The starting design is a 94-residue minibinder directed at argininosuccinate lyase from Tsuneonella. The target sequence may represent a single domain of that protein.

Target: MRAKLACAPLALALITTPAMAEDWDFVLTNDTGKTVTQVELTPTGQAKWAAQRTEEGVPSEVKNGNDWTVHFDKAEGTCDYDVRLTFADKSTAVWTGLNVCDNAFAEFSYRNGNPVIVVDDD

Starting design: VEIPKRPRLSAEERVALALRAIAALARLEAAGGTDPALRAEWERLKEDAVAEGRWEQAKQHNQRQREEQAGGGGSSLSAAEKLFFFLFEFLKNV

Computed backbone of the complex, before any changes:
């Protein structure tokens, strides 16, 4: 009887090297009047919506008046993002033109029914 | 569309806020932990201090990313900023 099991299969989980993304953060304050259940981002003008990264401690919903830190993969050299929020009632809305390089805080709200972002100038 | 900023606390004001939150916790505990007015004050101050810390943390995170791209000058936090982040970590875990 002979048992020659040569090599283990090549089963290493490879560390993926993502193409040129920066690990980026900002704090989103929900002042929309609705409960937010999803955050998606795209470089302005590209319509390449990608969800925020889901990490431990990211809430499943954020009520009006509350905030959380959005973690996302920012494209290198790109500062202007549009943000799409999904609400608990399944509706969506888009806020445009957030400069994530200059602002680490953004309050998302409406003025006269129009999406507006209030930023914190440090 | 970006709108004009809201006022922000200075580093010293953030430290003062965090210390007020800690003092409110100490008062609540000294009274047996069940006083509703002391609990409400504690919860409000904690929430305010944690929100300030979350904002500062995101700013520092992004600044480090930017500095690493530029070939790395280490950032330096003031003594007040360092103290605030210490208090913020405590408050997050209480």
């Amino acid at each position: 009887m002979r048992a020659k099991l040569a090599c283990a299969p090549l089963a290493l989980a490879l560390i993926t090297t993502p193409a040129m993304a920066e690990d980026w953060d900002f704090v989103l304050t929900n002042d929309t009047g609705k409960t937010v259940t999803q955050v998606e981002l795209t470089p302005t003008g590209q319509a390449k919506w990608a969800a925020q990264r889901t990490e431990e401690g990211v809430p499943s919903e954020v009520k009006n008046g509350n905030d959380w830190t959005v973690h996302f993969d920012k494209a290198e050299g790109t500062c202007d993002y549009d943000v799409r929020l999904t609400f608990a009632d399944k509706s969506t809305a888009v806020w445009t033109g957030l400069n994530v390089c200059d602002n680490a805080f953004a309050e998302f709200s409406y003025r006269n029914g129009n999406p507006v972002i209030v930023v914190d100038d440090d | 569309v970006e709108i004009p900023k809201r006022p922000r606390l200075s580093a010293e004001e953030r430290v003062a806020l965090a210390l007020r939150a800690i003092a409110a916790l100490a008062r609540l505990e000294a009274a047996g932990g069940t006083d509703p007015a002391l609990r409400a004050e504690w919860e409000r101050l904690k929430e305010d201090a944690v929100a300030e810390g979350r904002w500062e943390q995101a700013k520092q995170h992004n600044q480090r990313q930017r500095e690493e791209q530029a070939g790395g000058g280490g950032s330096s936090l003031s003594a007040a900023e360092k103290l605030f982040f210490f208090l913020f970590e405590f408050l997050k875990n209480v």

All structures and binding changes described here are computed predictions, not measurements.

The binder holds the target with two elements. Its N-terminal loop runs alongside the target's C-terminal segment, where binder Lys5, Arg6 and Arg8 form salt bridges with target Asp121, Glu107 and Asp120, respectively. Its second helix lies across the target's strands. From this helix, Arg54 pairs with target Asp67, Trp55 rests on target Val27 and Phe105, and His61 and Asn62 hydrogen-bond to the target backbone on either side of Trp24.

## Candidate 1: Lys5Arg and His61Thr

With Lys5Arg and His61Thr, the predicted interface is far worse than that of the parent sequence, the best design so far. In the parent, Lys5 pairs with target Asp121, while His61 lies against target Asp23, Trp24 and Asp25 and hydrogen-bonds to the Asp23 backbone. The candidate cannot be placed reliably on the target. Arginine preserves the charge, whereas threonine lacks histidine's reach, so His61Thr is the likelier cause, although the pair does not separate them. Neither is kept.

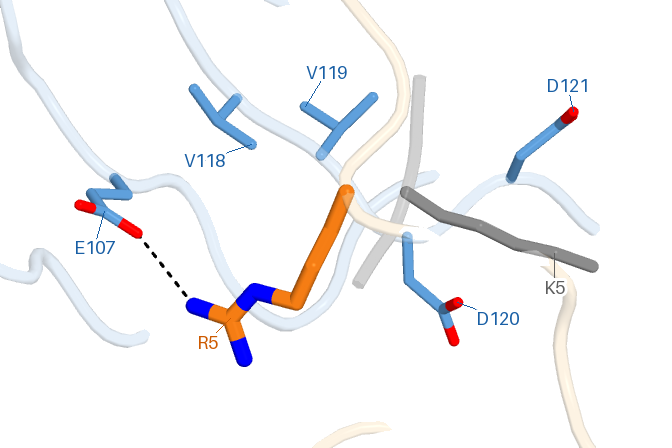
Lys5Arg near target Glu107 and Val118 to Asp121, with the old side chain in gray, the new one in orange and target residues in blue. The close-ups each come from a single predicted structure, whose polar contacts are dashed; the text goes by what most predictions agree on, which may be fewer bonds.

## Candidate 2: Glu2Val and Asn62Met

Binding is evaluated for Glu2Val with Asn62Met, which together are predicted to hurt it severely. Binder Glu2 hydrogen-bonds to target Asn99 and Asn103, and binder Asn62 touches target Trp24 while bonding to the Asp25 backbone. Nonpolar side chains cannot reproduce these bonds, which may explain why no dependable binding arrangement emerges. The parent stands.

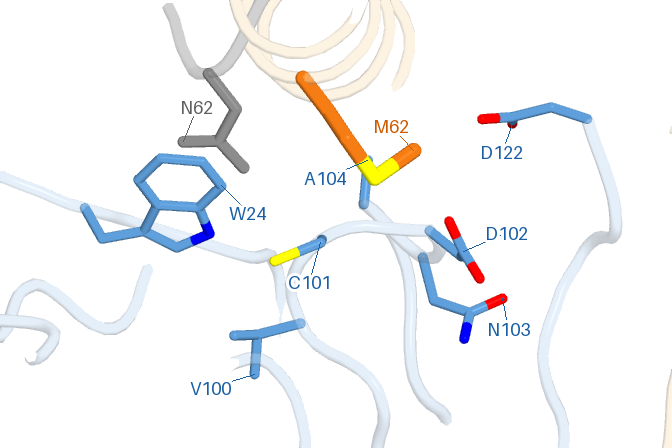
Asn62Met beside target Trp24 and the loop from Val100 to Ala104.

## Candidate 3: Ala51Ser and Asn62His

Two mutations in the second helix, Ala51Ser and Asn62His, greatly weaken predicted binding. The binder's placement becomes uncertain, leaving only the old contacts to interpret. Ala51 merely grazes target Asp67, so suspicion falls on position 62, where histidine is polar but may be the wrong shape to bond to the target backbone. Both mutations are dropped.

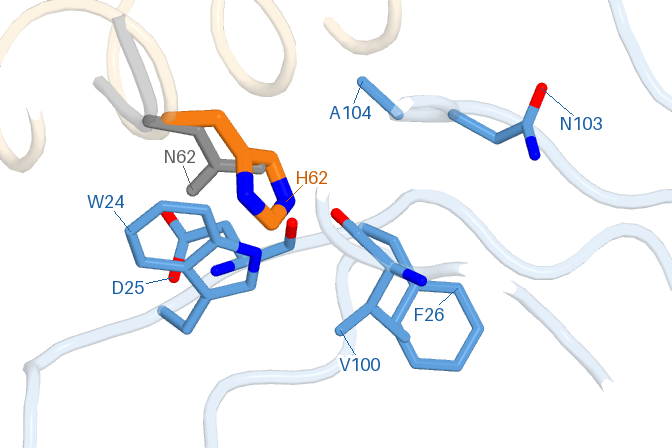
Asn62His, superimposed on the parent's pose, near target Trp24, Asp25, Phe26 and Ala104.

## Candidate 4: His61Arg

Compared with the parent sequence, the His61Arg variant ranks far lower for predicted binding. This single mutation is enough to leave the binder without a well-defined position, and it is rejected. Arginine might seem suited to target Asp23 and Asp25, but histidine's compact ring and its hydrogen bond to the backbone appear to matter more than added positive charge.

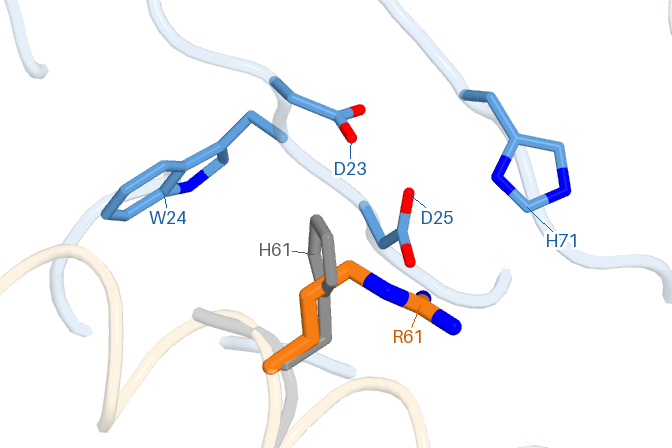
His61Arg, superimposed on the parent's pose, with target Asp23, Trp24, Asp25 and His71.

## Candidate 5: Arg6Asn and Arg54Glu

Against this target, the variant carrying Arg6Asn and Arg54Glu is expected to be a far worse binder than the parent sequence. The two arginines form salt bridges with target Glu107 and Asp67, respectively. Removing one charge and reversing the other plausibly makes a poor match for this acidic surface, though there is no trustworthy complex to inspect. The parent is retained.

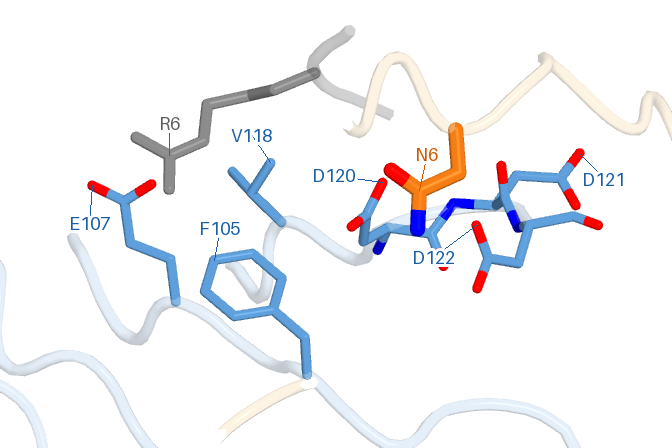
Arg6Asn, superimposed on the parent's pose, near target Phe105, Glu107, Val118 and Asp120.

## Candidate 6: Ala51Arg

If Ala51Arg is made, binding is predicted to be better. Alanine scarcely reaches target Asp67, whereas arginine lies against it and forms a salt bridge. The gain probably comes from giving a peripheral position the length and charge to engage a nearby carboxylate. Ala51Arg enters the parent sequence.

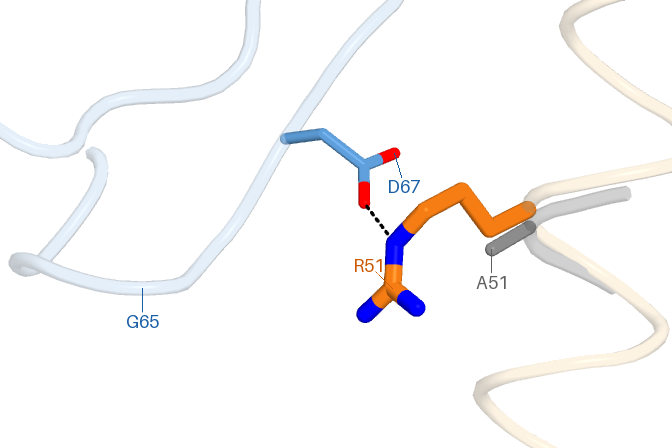
Ala51Arg beside target Gly65 and Asp67.

## Candidate 7: Asn62Tyr

The modelled interface for Asn62Tyr is far worse than that of the parent sequence. No reliable complex is obtained, and here position 62 alone is responsible. The large ring probably cannot fit beside target Trp24 while preserving the hydrogen bond to the Asp25 backbone. Asn62 stays.

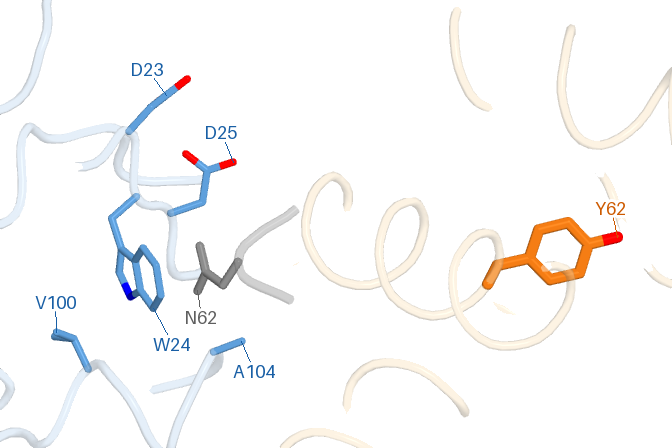
Asn62Tyr, superimposed on the parent's pose, near target Asp23 to Asp25, Val100 and Ala104.

## Candidate 8: Lys5Tyr and Arg66Ile

Evaluated together, Lys5Tyr and Arg66Ile are predicted to hurt binding. In the current parent, Lys5 only brushes the target, and tyrosine makes fuller contact with target Val119, Asp120 and Asp121. Ile66 still touches target Trp24 but loses arginine's hydrogen bond to the Cys101 backbone. The pair also removes two positive charges facing an acidic target, which may outweigh the added packing. Neither is adopted.

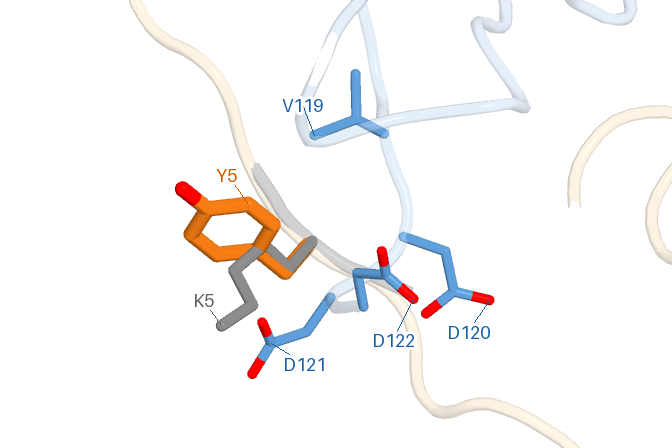
Lys5Tyr alongside target Val119 to Asp122.

## Candidate 9: Trp55Ser

A large-to-small mutation in the second helix, Trp55Ser, strengthens predicted binding. Tryptophan rests on target Phe105, while serine makes only glancing contact with Val27, Ala104 and Phe105. Binder Arg6 also loses its salt bridge to target Glu107. These contacts do not explain the gain, although tryptophan may simply be too bulky for the site. Ser55 is carried forward.

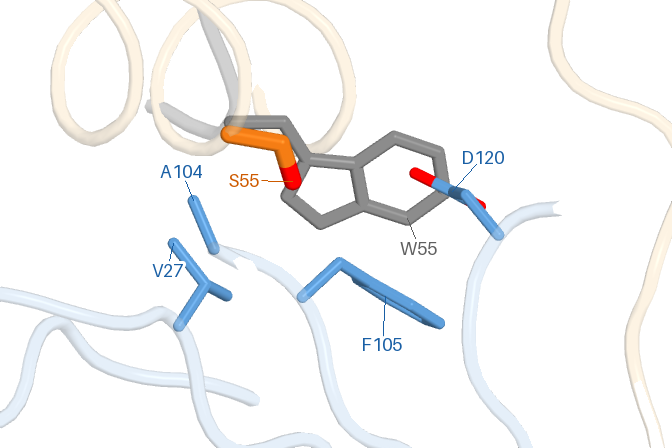
Trp55Ser facing target Val27, Ala104, Phe105 and Asp120.

## Candidate 10: Glu47Arg and Ser55Val

Set against the parent sequence, the variant with Glu47Arg and Ser55Val ranks higher for predicted binding. Glu47 has no stable partner, but arginine reaches target Asn66. Valine settles against target Val27 and Phe105, plausibly supplying nonpolar contact without tryptophan's bulk. Elsewhere, binder Pro4 and Arg66 gain contact with target Arg111 and Trp24, respectively, while binder Arg54 loses its salt bridge to Asp67. Both mutations join the parent, and the credit cannot be divided between them.

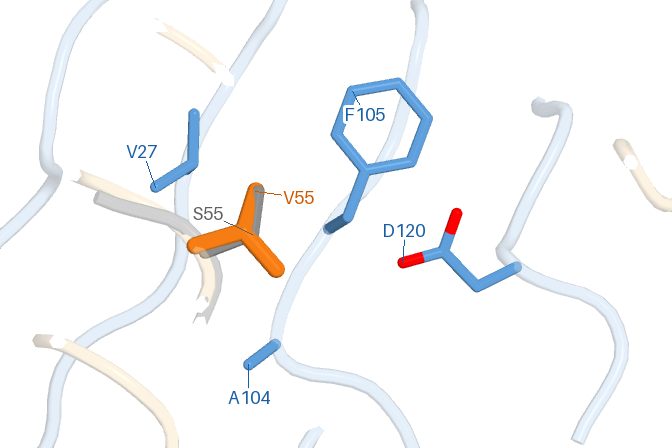
Ser55Val facing target Val27, Ala104, Phe105 and Asp120.

## Candidate 11: Arg66Leu

The Arg66Leu variant is predicted to be about as good a binder as the parent sequence. Leucine keeps the contact with target Trp24 and gives up the hydrogen bond to the Cys101 backbone, so that bond appears dispensable. This hints that Lys5Tyr contributes to the loss in candidate 8, although isoleucine and leucine need not behave alike. The parent keeps Arg66.

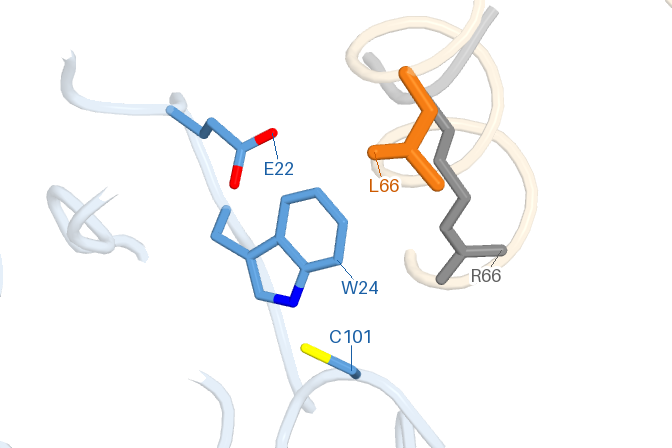
Arg66Leu near target Glu22, Trp24 and Cys101.

## Candidate 12: Arg8Asn and Gln69His

If Arg8Asn and Gln69His are made, binding is expected to be comparable. Asn8 maintains contact with target Asp120 and adds a hydrogen bond to the Asp121 backbone, while His69 lies against target Glu22 as glutamine does. Both positions seem to tolerate these polar replacements, unless their effects cancel. The parent is unchanged.

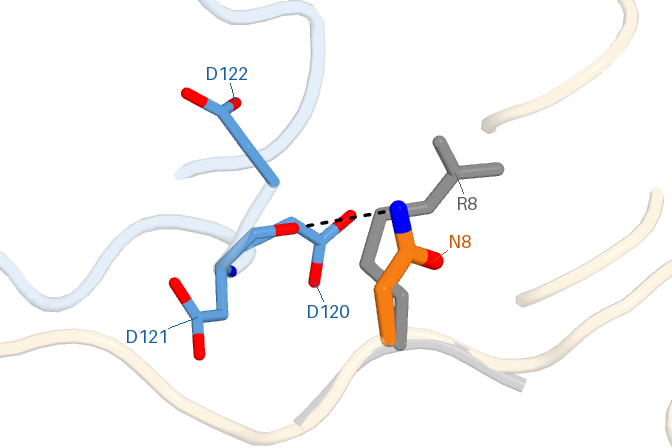
Arg8Asn beside target Asp120, Asp121 and Asp122.

## Candidate 13: Lys59Val and Asn62Leu

The computed interface for Lys59Val with Asn62Leu is far worse than that of the parent sequence. Position 59 makes little contact before or after. Leu62 touches target Trp24 and Asp102 to Ala104, but cannot hydrogen-bond to the Asp25 backbone. The binder shifts, with its Arg6 leaving target Phe105 and Asp120 for Glu107, and its Arg51 pairing with Asp120. The new contacts apparently cannot replace those lost, and the candidate is discarded.

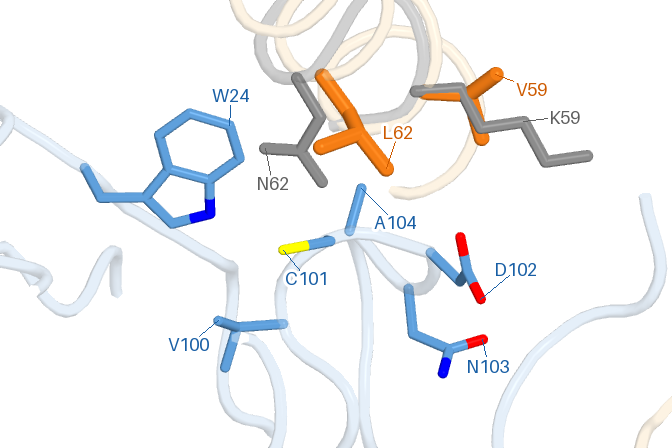
Asn62Leu and Lys59Val, with the parent superimposed on the new pose, near target Trp24 and Val100 to Ala104.

## Candidate 14: Pro7Leu

Binding is evaluated for Pro7Leu, which is predicted neither to help nor to hurt appreciably. Both side chains only skim target Asp121, suggesting that this loop position contributes little directly. Pro7 remains.

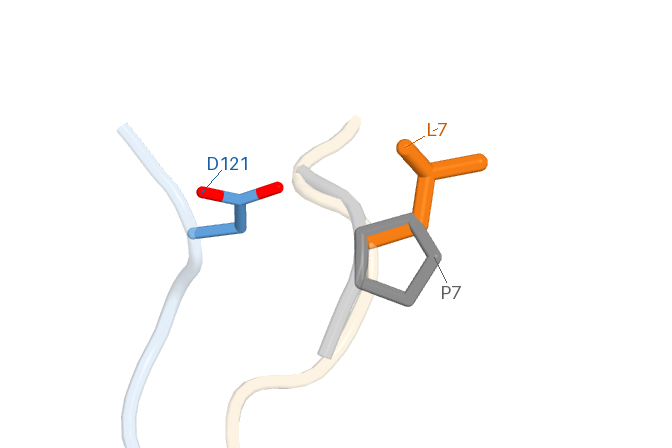
Pro7Leu near target Asp121.

## Candidate 15: Ile3His and Lys59Tyr

A loop mutation and a helix mutation, Ile3His and Lys59Tyr, together strengthen predicted binding. His3 keeps isoleucine's contact with target Val119, adds Ile117 and hydrogen-bonds to the Gly97 backbone. Where Lys59 hardly engages, Tyr59 lies against target Asn103 and Ala104 and hydrogen-bonds to Asp120. Each ring combines a packing surface with a polar group, and either or both may supply the gain.

Elsewhere, binder Arg6 gains contact with target Val118, binder Arg51 bonds to the target's Gly65 backbone, and binder Arg54 recovers its salt bridge to Asp67. Both mutations are kept.

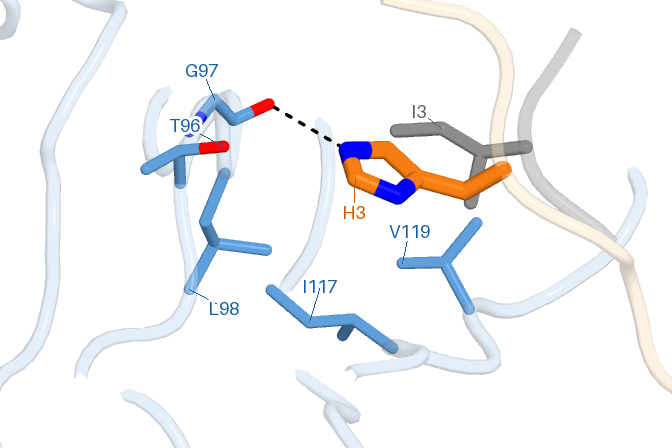
Ile3His among target Thr96, Gly97, Leu98, Ile117 and Val119.

## Candidate 16: Arg54Lys and Asn62Leu

Benchmarked against the parent sequence, the variant with Arg54Lys and Asn62Leu ranks far lower for predicted binding. Lys54 preserves the salt bridge to target Asp67. Leu62 touches target Trp24 and Ala104 but again forfeits the backbone hydrogen bond. Binder Ala58 loses contact with target Asp25, as do binder His61 and Gln65 with Asp23, although binder Arg66 gains a salt bridge to Asp102. This local loosening points to Asn62Leu as the probable cause. The parent stands.

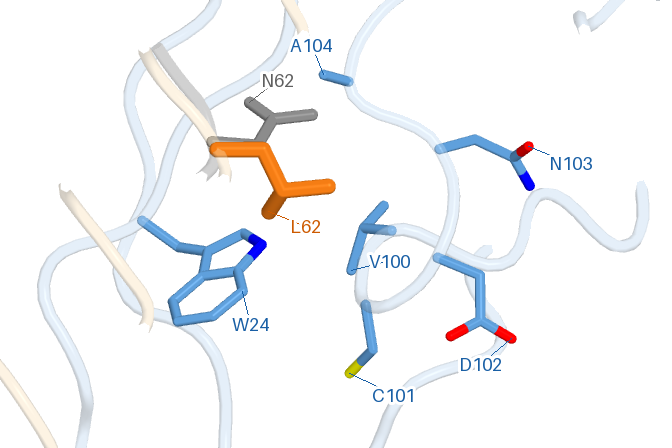
Asn62Leu, with the parent superimposed on the new pose, near target Trp24 and Val100 to Ala104.

## Candidate 17: Arg6Leu and Arg8Glu

For this target, the variant with Arg6Leu and Arg8Glu is modelled as a far worse binder than the parent sequence. Leu6 keeps the backbone hydrogen bonds to target Val119 and Asp121 and the contacts with Phe105 and Val118, but loses the salt bridge to Asp120. Glu8 no longer rests on Asp120 and is probably repelled by the target's acidic tail. Binder Arg51 also loses its bonds to target Gly65 and Asp67. Neither mutation is retained.

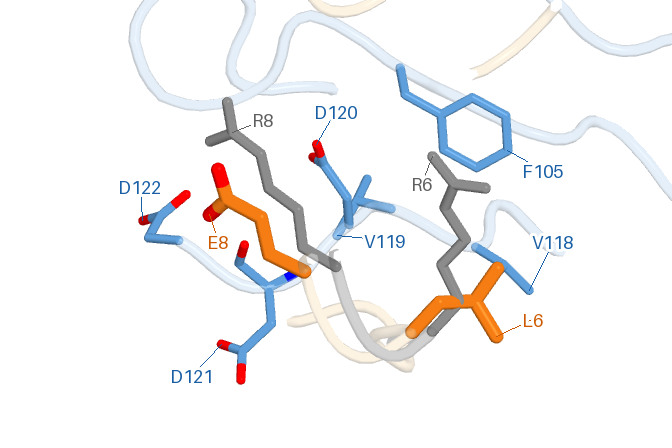
Arg6Leu and Arg8Glu beside target Phe105 and Val118 to Asp122.

## What the target wants from a binder

The best design is candidate 15, which carries Ile3His, Glu47Arg, Ala51Arg, Trp55Val and Lys59Tyr relative to the starting design and is predicted to bind far better.

Final design: VEHPKRPRLSAEERVALALRAIAALARLEAAGGTDPALRAEWERLKRDAVREGRVEQAYQHNQRQREEQAGGGGSSLSAAEKLFFFLFEFLKNV

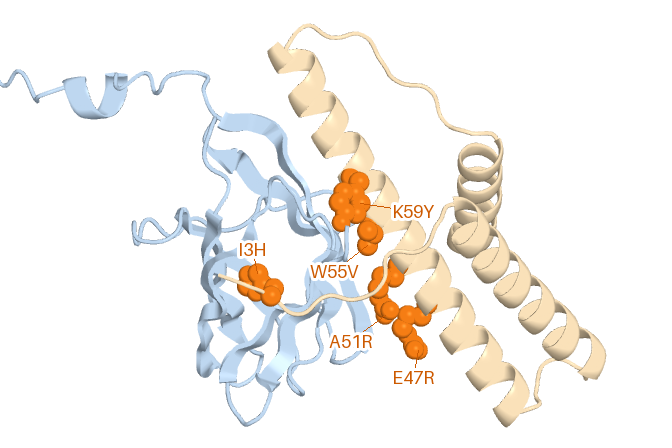
The final complex, with the target in pale blue, the binder in pale orange and the side chains that differ from the start as orange spheres.

The predictions most clearly favor keeping binder His61 and Asn62, compact polar side chains that lie against target Trp24 and hydrogen-bond to the neighboring backbone. Every candidate that alters either fares far worse, including a single mutation at each position.

They also favor positive charge where it meets a carboxylate: binder positions 51 and 54 opposite target Asp67, and Arg6 opposite target Asp120, within a loop that pairs backbone to backbone with the target's tail. At binder position 55, a small side chain is preferred to tryptophan, with valine fitting against target Val27 and Phe105. Val55 is supported only together with Arg47, just as the polar rings His3 and Tyr59 are supported only as a pair.

Binder positions 7, 8, 66 and 69 appear to allow some variation. The predictions argue against placing acidic side chains opposite the target's aspartates, stripping several positive charges from the interface, or trading the hydrogen bonds at positions 61 and 62 for extra bulk or nonpolar contact.